# Fitting a nanobody to a charged, loop-rich surface

A binding site rich in charged and polar side chains poses an awkward problem. Water already satisfies these groups, so a binder must replace the interactions it displaces, and with acids and bases close together, a charge that attracts one residue may repel the next. The site studied here, which offered only a few nonpolar footholds, belonged to a Methanomicrobiales protein of the alkyl hydroperoxide reductase/thiol-specific antioxidant/Mal allergen family.

Target sequence: MEQQQLIRTGDPARNFELKDQNDSTFDLFEQSGKKVLLSFHPLAWTPYCSAQMKSLEENRDILASLGTMAVGLSVDTVPCKKAWAENLGITHTPLLCDFWPHGHVAMTYGIFRDANGFSERANIIIDENRKVTFVKIYPLHSVPDIQEIITFLQHPTNLRAS

Starting nanobody (VHH): EVQLVESGGGVVQPGGSLRLSCAASGFTISKYYAYWYRQAAGIERELIASIDITGYKGYVKSVKGRFTISRDNSENTMYLQMNSLRAEDTGLYYCATFRPGRYREDDDIHWGQGTLVTVSS

Computed backbone of the complex, before any changes:
Amino acid sequence: MEQQQLIRTGDPARNFELKDQNDSTFDLFEQSGKKVLLSFHPLAWTPYCSAQMKSLEENRDILASLGTMAVGLSVDTVPCKKAWAENLGITHTPLLCDFWPHGHVAMTYGIFRDANGFSERANIIIDENRKVTFVKIYPLHSVPDIQEIITFLQHPTNLRAS
Amino acid sequence: EVQLVESGGGVVQPGGSLRLSCAASGFTISKYYAYWYRQAAGIERELIASIDITGYKGYVKSVKGRFTISRDNSENTMYLQMNSLRAEDTGLYYCATFRPGRYREDDDIHWGQGTLVTVSS
């Protein structure tokens, strides 16, 4: 599959269906009535990615109070993500498996790294009407600060500028 | 240059069916992400369905199983087949396209003018 242009704020979301770590199906467009935080990371079982995913789980109640469901995404398989979630104590946050076709969702969002075979580290927020409201790519050797996301959700500047 | 024209709207009873068309000119619709939106009075436009350049389709929960998006490349036209219509489906229906591709910076959404669908007894 050809990699698409990086998705931009204001664009419609690009639908996908993936399995989570428990082999349950997640369909983005079926999450009507909620904002969705798509939190992409390179690989399971690495320190930066582990910290990133734990931050989603630890903050899930405040995200939910802001109408937001967070999911993690990487190219890892379902059995890999299941063991990893158990290791991290993640029980509520879906860890979506973009394994096959390999990195297809990351390619659809324009954040797949061909040379490495995994995605950029990125946070993308999709609003209740499947519109992209936030896009940020982070250095691979960093942990995104979840407070940045929480602050954005409390005061979404782009929505108020219209 | 680029133009999208919706048609096929009308008045229908609950449980009825309509087929909307979105005719494209000035570009090849199959090379674009294509979307259907609807807008009820006093509400922001709502994305309801998508079809990507590979033909992969997406639907929001409120229409999944009742609506079918499709594309006819020989007619350069996208369609929305709407079955089991409900009063809540009343509104203006718009098509839109978004151009992907890494050599182009043309990622604006192009809109049609809308076609009115009224579901009432």

All structures and binding outcomes below came from computational prediction, and none was measured. Residues are numbered sequentially along each chain, without an antibody numbering scheme. Every edit was to the binder, and target residues are marked as such.

The starting design served as the first running best. Its framework lay against target F29, E30 and R130, while its binding loops, the CDRs, met the target's N-terminal stretch.

## The CDRs along the N-terminal stretch

The first design, Y33L+S50A, sharply reduced predicted binding. Y33 in CDR1 had rested against target Q4 and R14, and S50 in CDR2 against target F29. With an aromatic ring and both hydroxyls gone, the nanobody could no longer be placed reliably, and neither edit could be singled out.

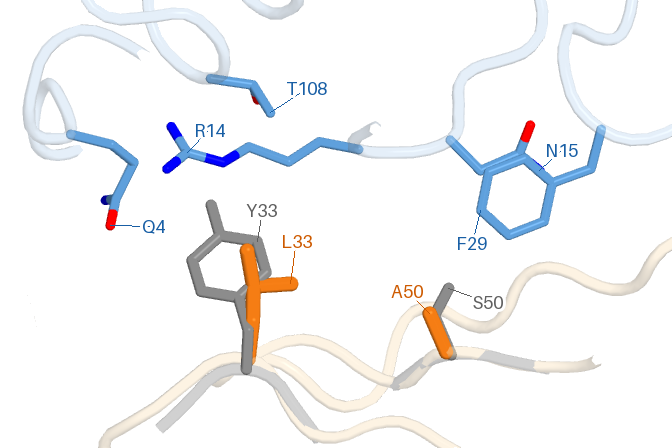
Y33L+S50A on the earlier pose near target Q4, R14 and F29, with old side chains gray, new ones orange and target residues blue. In every panel, a dashed line is a polar contact in that particular model; the text goes by what most predictions agree on, which may be fewer bonds.

With R104Y, the modelled interface deteriorated severely. R104 in CDR3 had made a backbone hydrogen bond to target Q5, and the tyrosine variant found no convincing position. A backbone bond need not depend on the side chain, so that contact alone did not explain the loss.

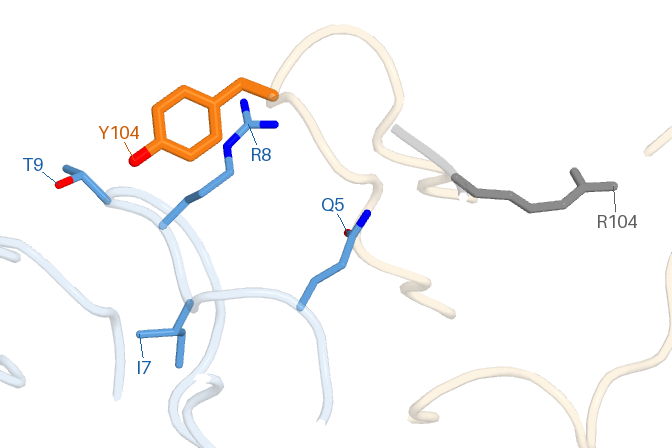
R104Y on the earlier pose, beside target Q5, R8 and T9.

Y56N+R104D also left predicted binding much reduced. It removed the CDR2 ring lying against target N15 and F16 and reversed the charge at 104. Either change could have accounted for the uncertain placement that followed.

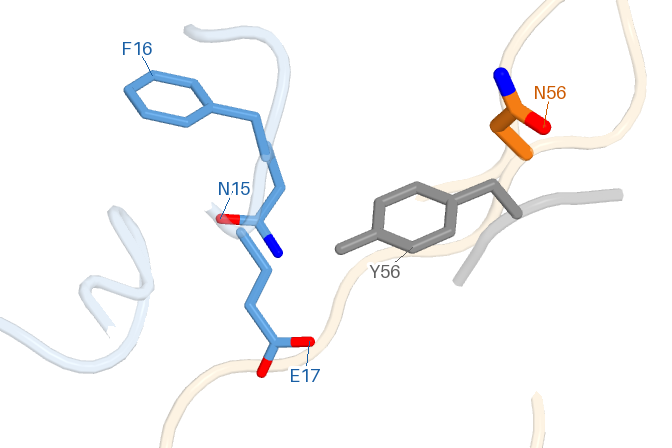
Y56N beside target N15, F16 and E17.

Predicted binding fell steeply with Y56F+G58V+G101S. G58 had only grazed target N15 and F29, and G101 target Q5. Glycine allows tight spaces and unusual backbone angles, which may have mattered, but there was no dependable structure to check.

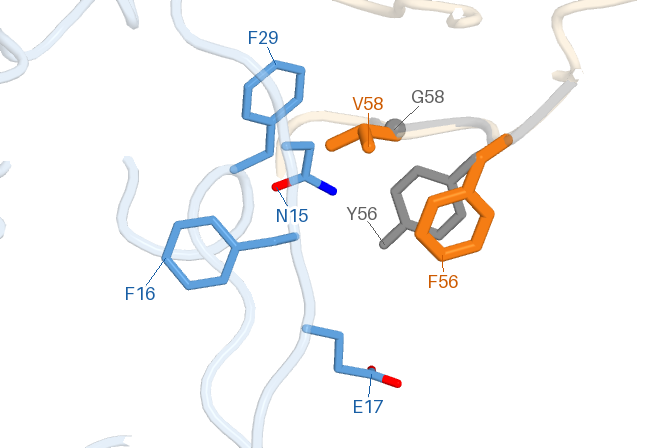
Y56F+G58V on the earlier pose, near target N15, F16 and F29.

R102Y+D107G made the modelled interface deteriorate badly. R102 had merely brushed target Q5, whereas D107 had formed a salt bridge with target R8. Losing that charge pair was a plausible, though unisolated, reason why the complex became ill defined.

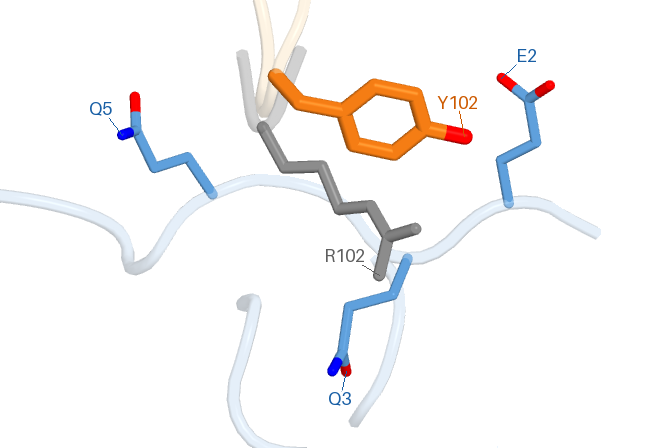
R102Y near target E2, Q3 and Q5.

For Y33R+G101L+D107W, predicted binding was again greatly reduced, with no trustworthy placement. The edits put a positive charge where Y33 had met target R14, enlarged the glycine near target Q5 and removed the acid paired with target R8. Any of these could have hurt.

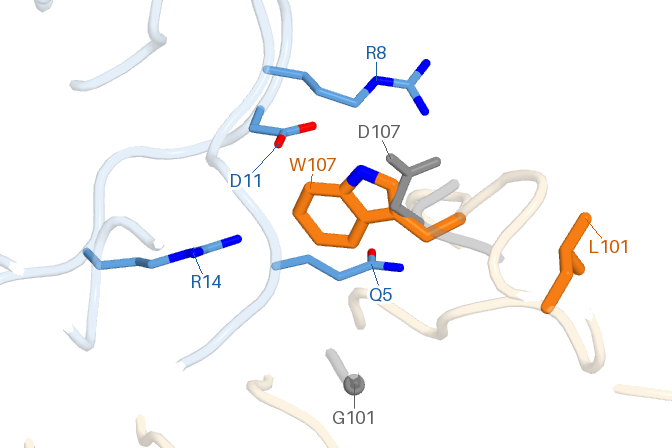
G101L+D107W on the earlier pose, near target Q5, R8 and D11.

## Around target P12, N15 and F16

Y56F alone improved the modelled interface and became the running best. Phenylalanine lay against target N15 and F16 just as tyrosine had, so the contacts did not explain the gain. The hydroxyl was apparently dispensable, which pointed to the glycine edits as the trouble in Y56F+G58V+G101S.

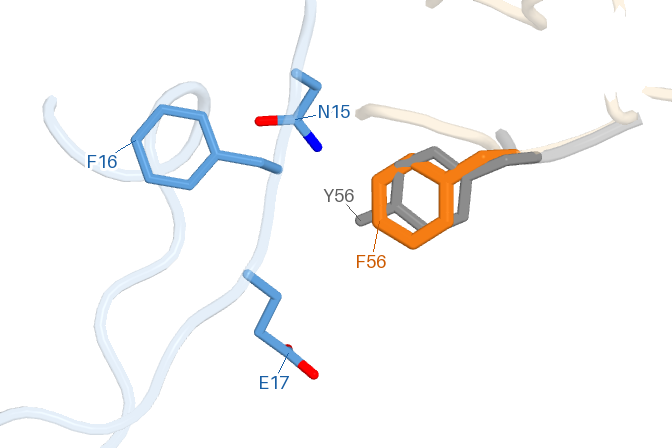
Y56F beside target N15, F16 and E17.

On this new background, Y35V strongly reduced predicted binding. Y35 had packed against target P12, and the valine variant had no well-defined binding position. Aromatic faces pair well with proline rings, and a short, branched side chain probably could not reach as far.

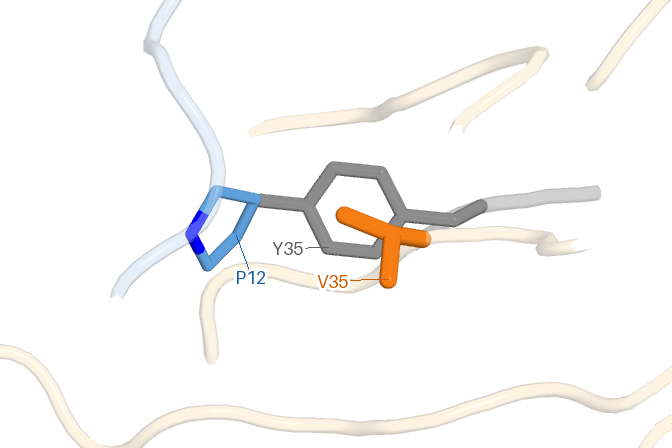
Y35V next to target P12.

## Around target R8, D11 and R14

The modelled interface deteriorated markedly with P100K+R104D. In the running best, P100 touched target Q5, while R104 lay against target R8, despite their like charges, and hydrogen-bonded to the backbone of target T9. An acid at 104 might have seemed a better partner for that arginine, yet like the earlier replacements of R104, this design could not be placed with confidence.

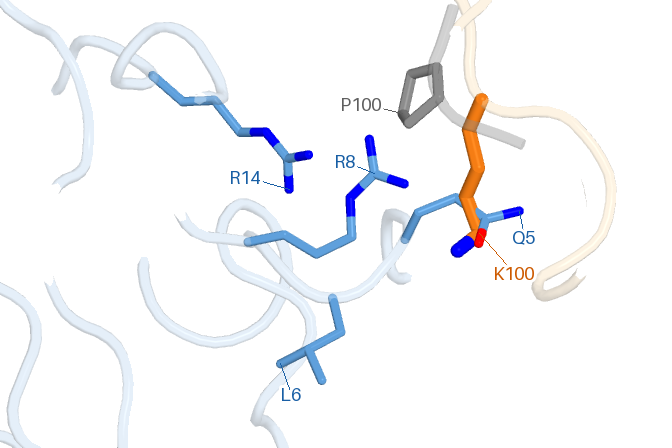
P100K on the earlier pose, near target Q5, L6 and R8.

S50Y+F98N+D107L brought a large reduction in predicted binding. It enlarged the serine beside target F29, removed the ring covering target D11 and P12, and gave up the salt bridge to target R8. No reliable complex emerged, and the costs could not be separated.

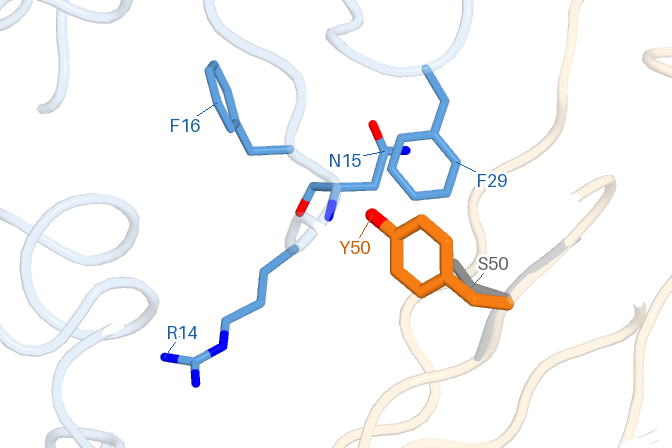
S50Y on the earlier pose, near target N15, F16 and F29.

With I53T+F56V+P100K, predicted binding improved, and all three edits entered the running best. K100 kept the proline's contact with target Q5, lay along the like-charged target R8 and formed a salt bridge with target D11. Next door, G101 gained a backbone hydrogen bond to target R8. Neither T53 nor V56 held a steady contact, although I53 had skimmed target Q4 and F56 had covered target N15 and F16. The new charge pair was the likeliest source of the gain, though it was never tested alone. This result also made R104D the stronger suspect in P100K+R104D.

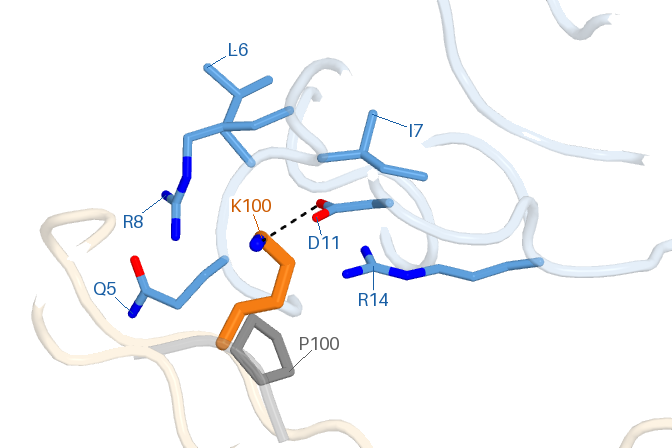
P100K among target Q5, R8 and D11.

Y33D+D108E improved the modelled interface further, and both edits were carried forward. Y33 had leaned on target Q4, R14 and T108, whereas D33 made a salt bridge with target R14. Elsewhere, T53 gained a hydrogen bond to target R14, K57 a backbone hydrogen bond to target N15, and K64 a salt bridge to target E17. The G101 bond disappeared, and K100 lost its packing against target D11 while keeping the salt bridge. Position 108 had no stable contact before or after, so pairing an acid with the arginine seemed the more likely explanation.

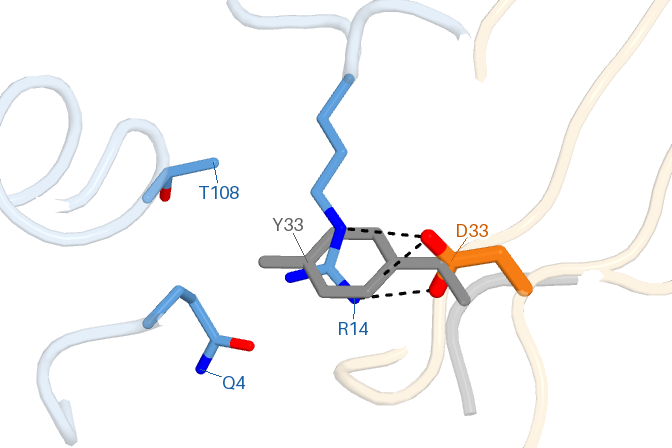
Y33D with target Q4, R14 and T108.

Predicted binding was reduced by K31N+V56I+K100R. Position 31 still made no steady contact, and 56 still only grazed target N15. R100 retained the salt bridge to target D11 and the bond to the backbone of target L6, but its hydrogen bond to target Q5 was no longer to the backbone. T53 also lost its bond to target R14. These shifts suggested a poorer polar fit without identifying the edit responsible.

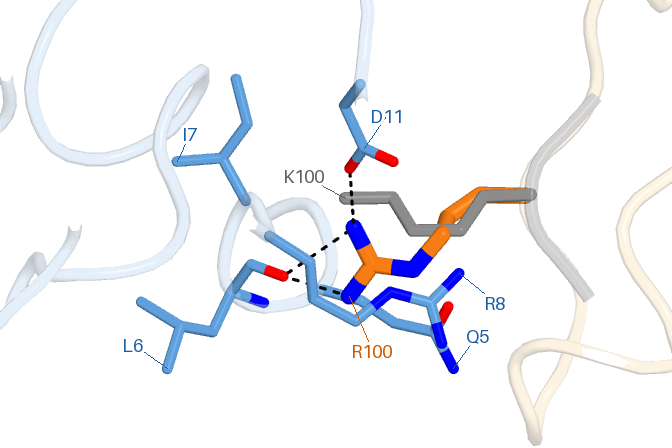
K100R among target Q5, L6, R8 and D11.

## The surfaces facing target F29 and P12

After G58W, the modelled interface deteriorated drastically. Glycine had sat at the fringe of target N15 and F29, and the tryptophan variant had no credible placement. Taken with the earlier design containing G58V, this suggested a need for little bulk or for glycine's backbone freedom.

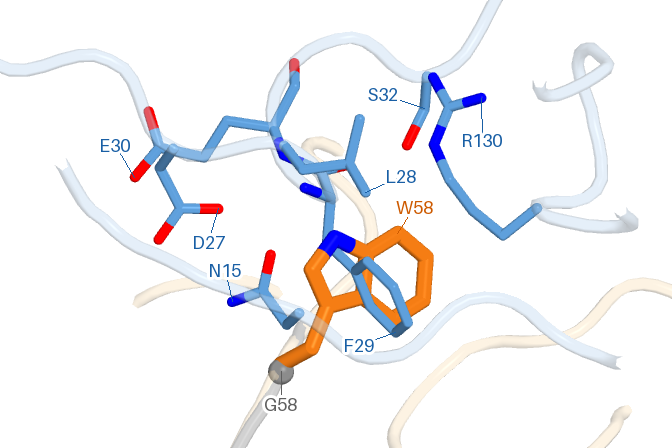
G58W on the earlier pose, near target N15, D27 and F29.

S50F greatly reduced predicted binding. Serine had fitted against target F29, and offering that ring an aromatic partner left the whole arrangement uncertain. Crowding was a reasonable guess, although smallness was no guarantee, since the design containing S50A had also fared badly.

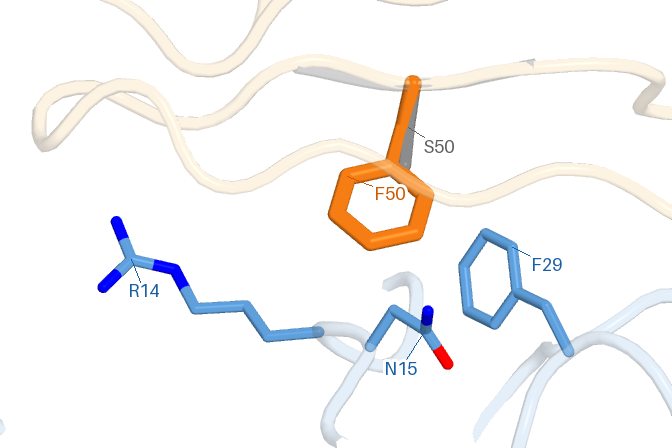
S50F on the earlier pose, near target R14, N15 and F29.

Y59F+F98R caused a severe deterioration of the modelled interface. Position 59 remained in glancing contact with target F29 and E30. R98 gained a salt bridge to target D11 and a hydrogen bond to the backbone of target G10, but it lost the ring's contact with target P12 and brought positive charge near target R8. Meanwhile, K100 let go of target Q5, and T53 lost its bond to target R14. The new charge pair seemingly could not repay these losses, though Y59F may have contributed too.

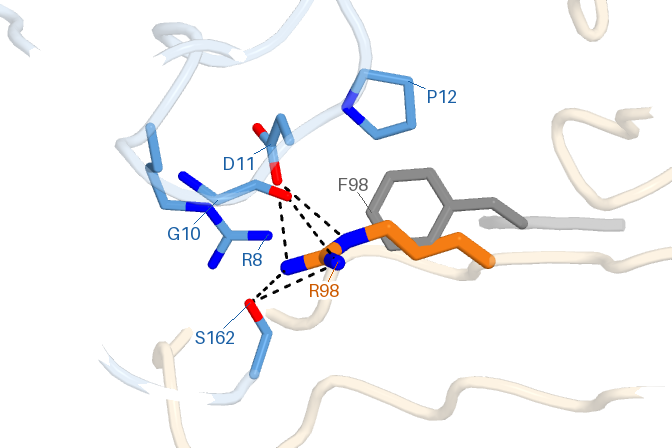
F98R among target R8, G10, D11 and P12.

Predicted binding was heavily reduced with Y35P+R102L, and the nanobody's position became unclear. R102 had made only marginal contact with target Q5. Proline at 35 removed the ring against target P12, as valine had, and may also have disturbed the binder's own strand.

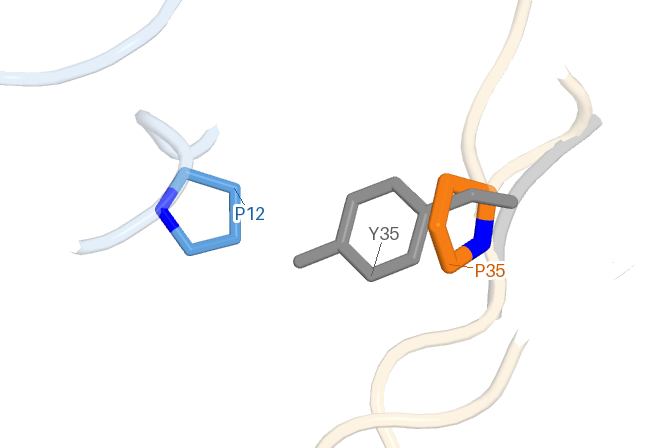
Y35P on the earlier pose, next to target P12.

With S50F+V56Q+K100Y, the modelled interface deteriorated sharply and no dependable arrangement remained. The design altered a peripheral residue near target N15 and removed the lysine paired with target D11. Because S50F, beside target F29, had been so damaging alone, little could be inferred about the other edits.

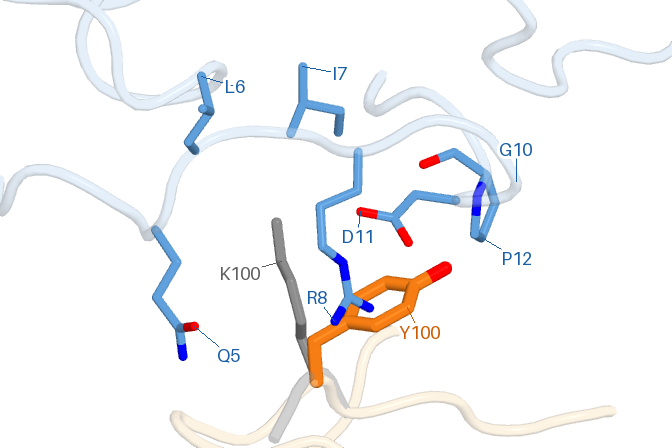
K100Y on the earlier pose, near target Q5, R8 and D11.

## The interface as a whole

The best design overall carried Y33D+I53T+Y56V+P100K+D108E, and its predicted binding was greatly improved over the start.

Final sequence: EVQLVESGGGVVQPGGSLRLSCAASGFTISKYDAYWYRQAAGIERELIASIDTTGVKGYVKSVKGRFTISRDNSENTMYLQMNSLRAEDTGLYYCATFRKGRYREDDEIHWGQGTLVTVSS

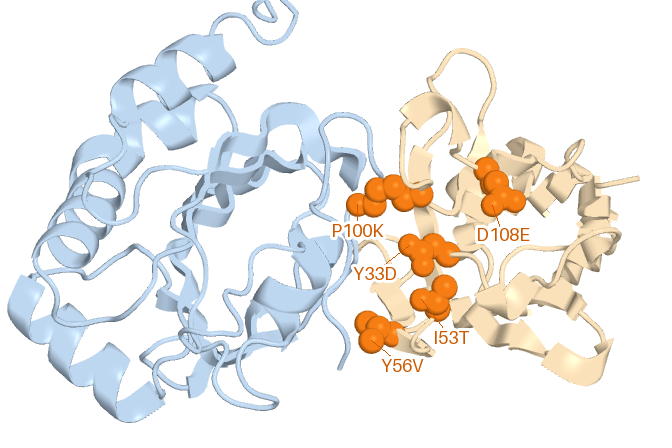
The whole final complex, with the target pale blue, the binder pale orange and side chains that differ from the start as orange spheres.

The predictions favored charges matched to particular partners: D33 with target R14, supported by a hydrogen bond from T53; K100 with target D11 and the nearby backbone; and D107 with target R8. They also favored keeping arginine at 104, despite its like-charged neighbor, and aromatic rings at 35 and 98 against target P12. The framework, never edited, supplied L47 against target F29 and R130, and K64 against target E17, D27 and E30. Position 56 was more forgiving, accepting phenylalanine or, alongside other edits, valine.

The predictions argued against bulk at 50 or 58, against replacing R104, and against losing the ring at 35. Designs that removed F98 or D107 also fared poorly, though always in combination with other edits. On this surface, added charge pairs accompanied better predicted binding when the packing around target P12 and F29 stayed intact.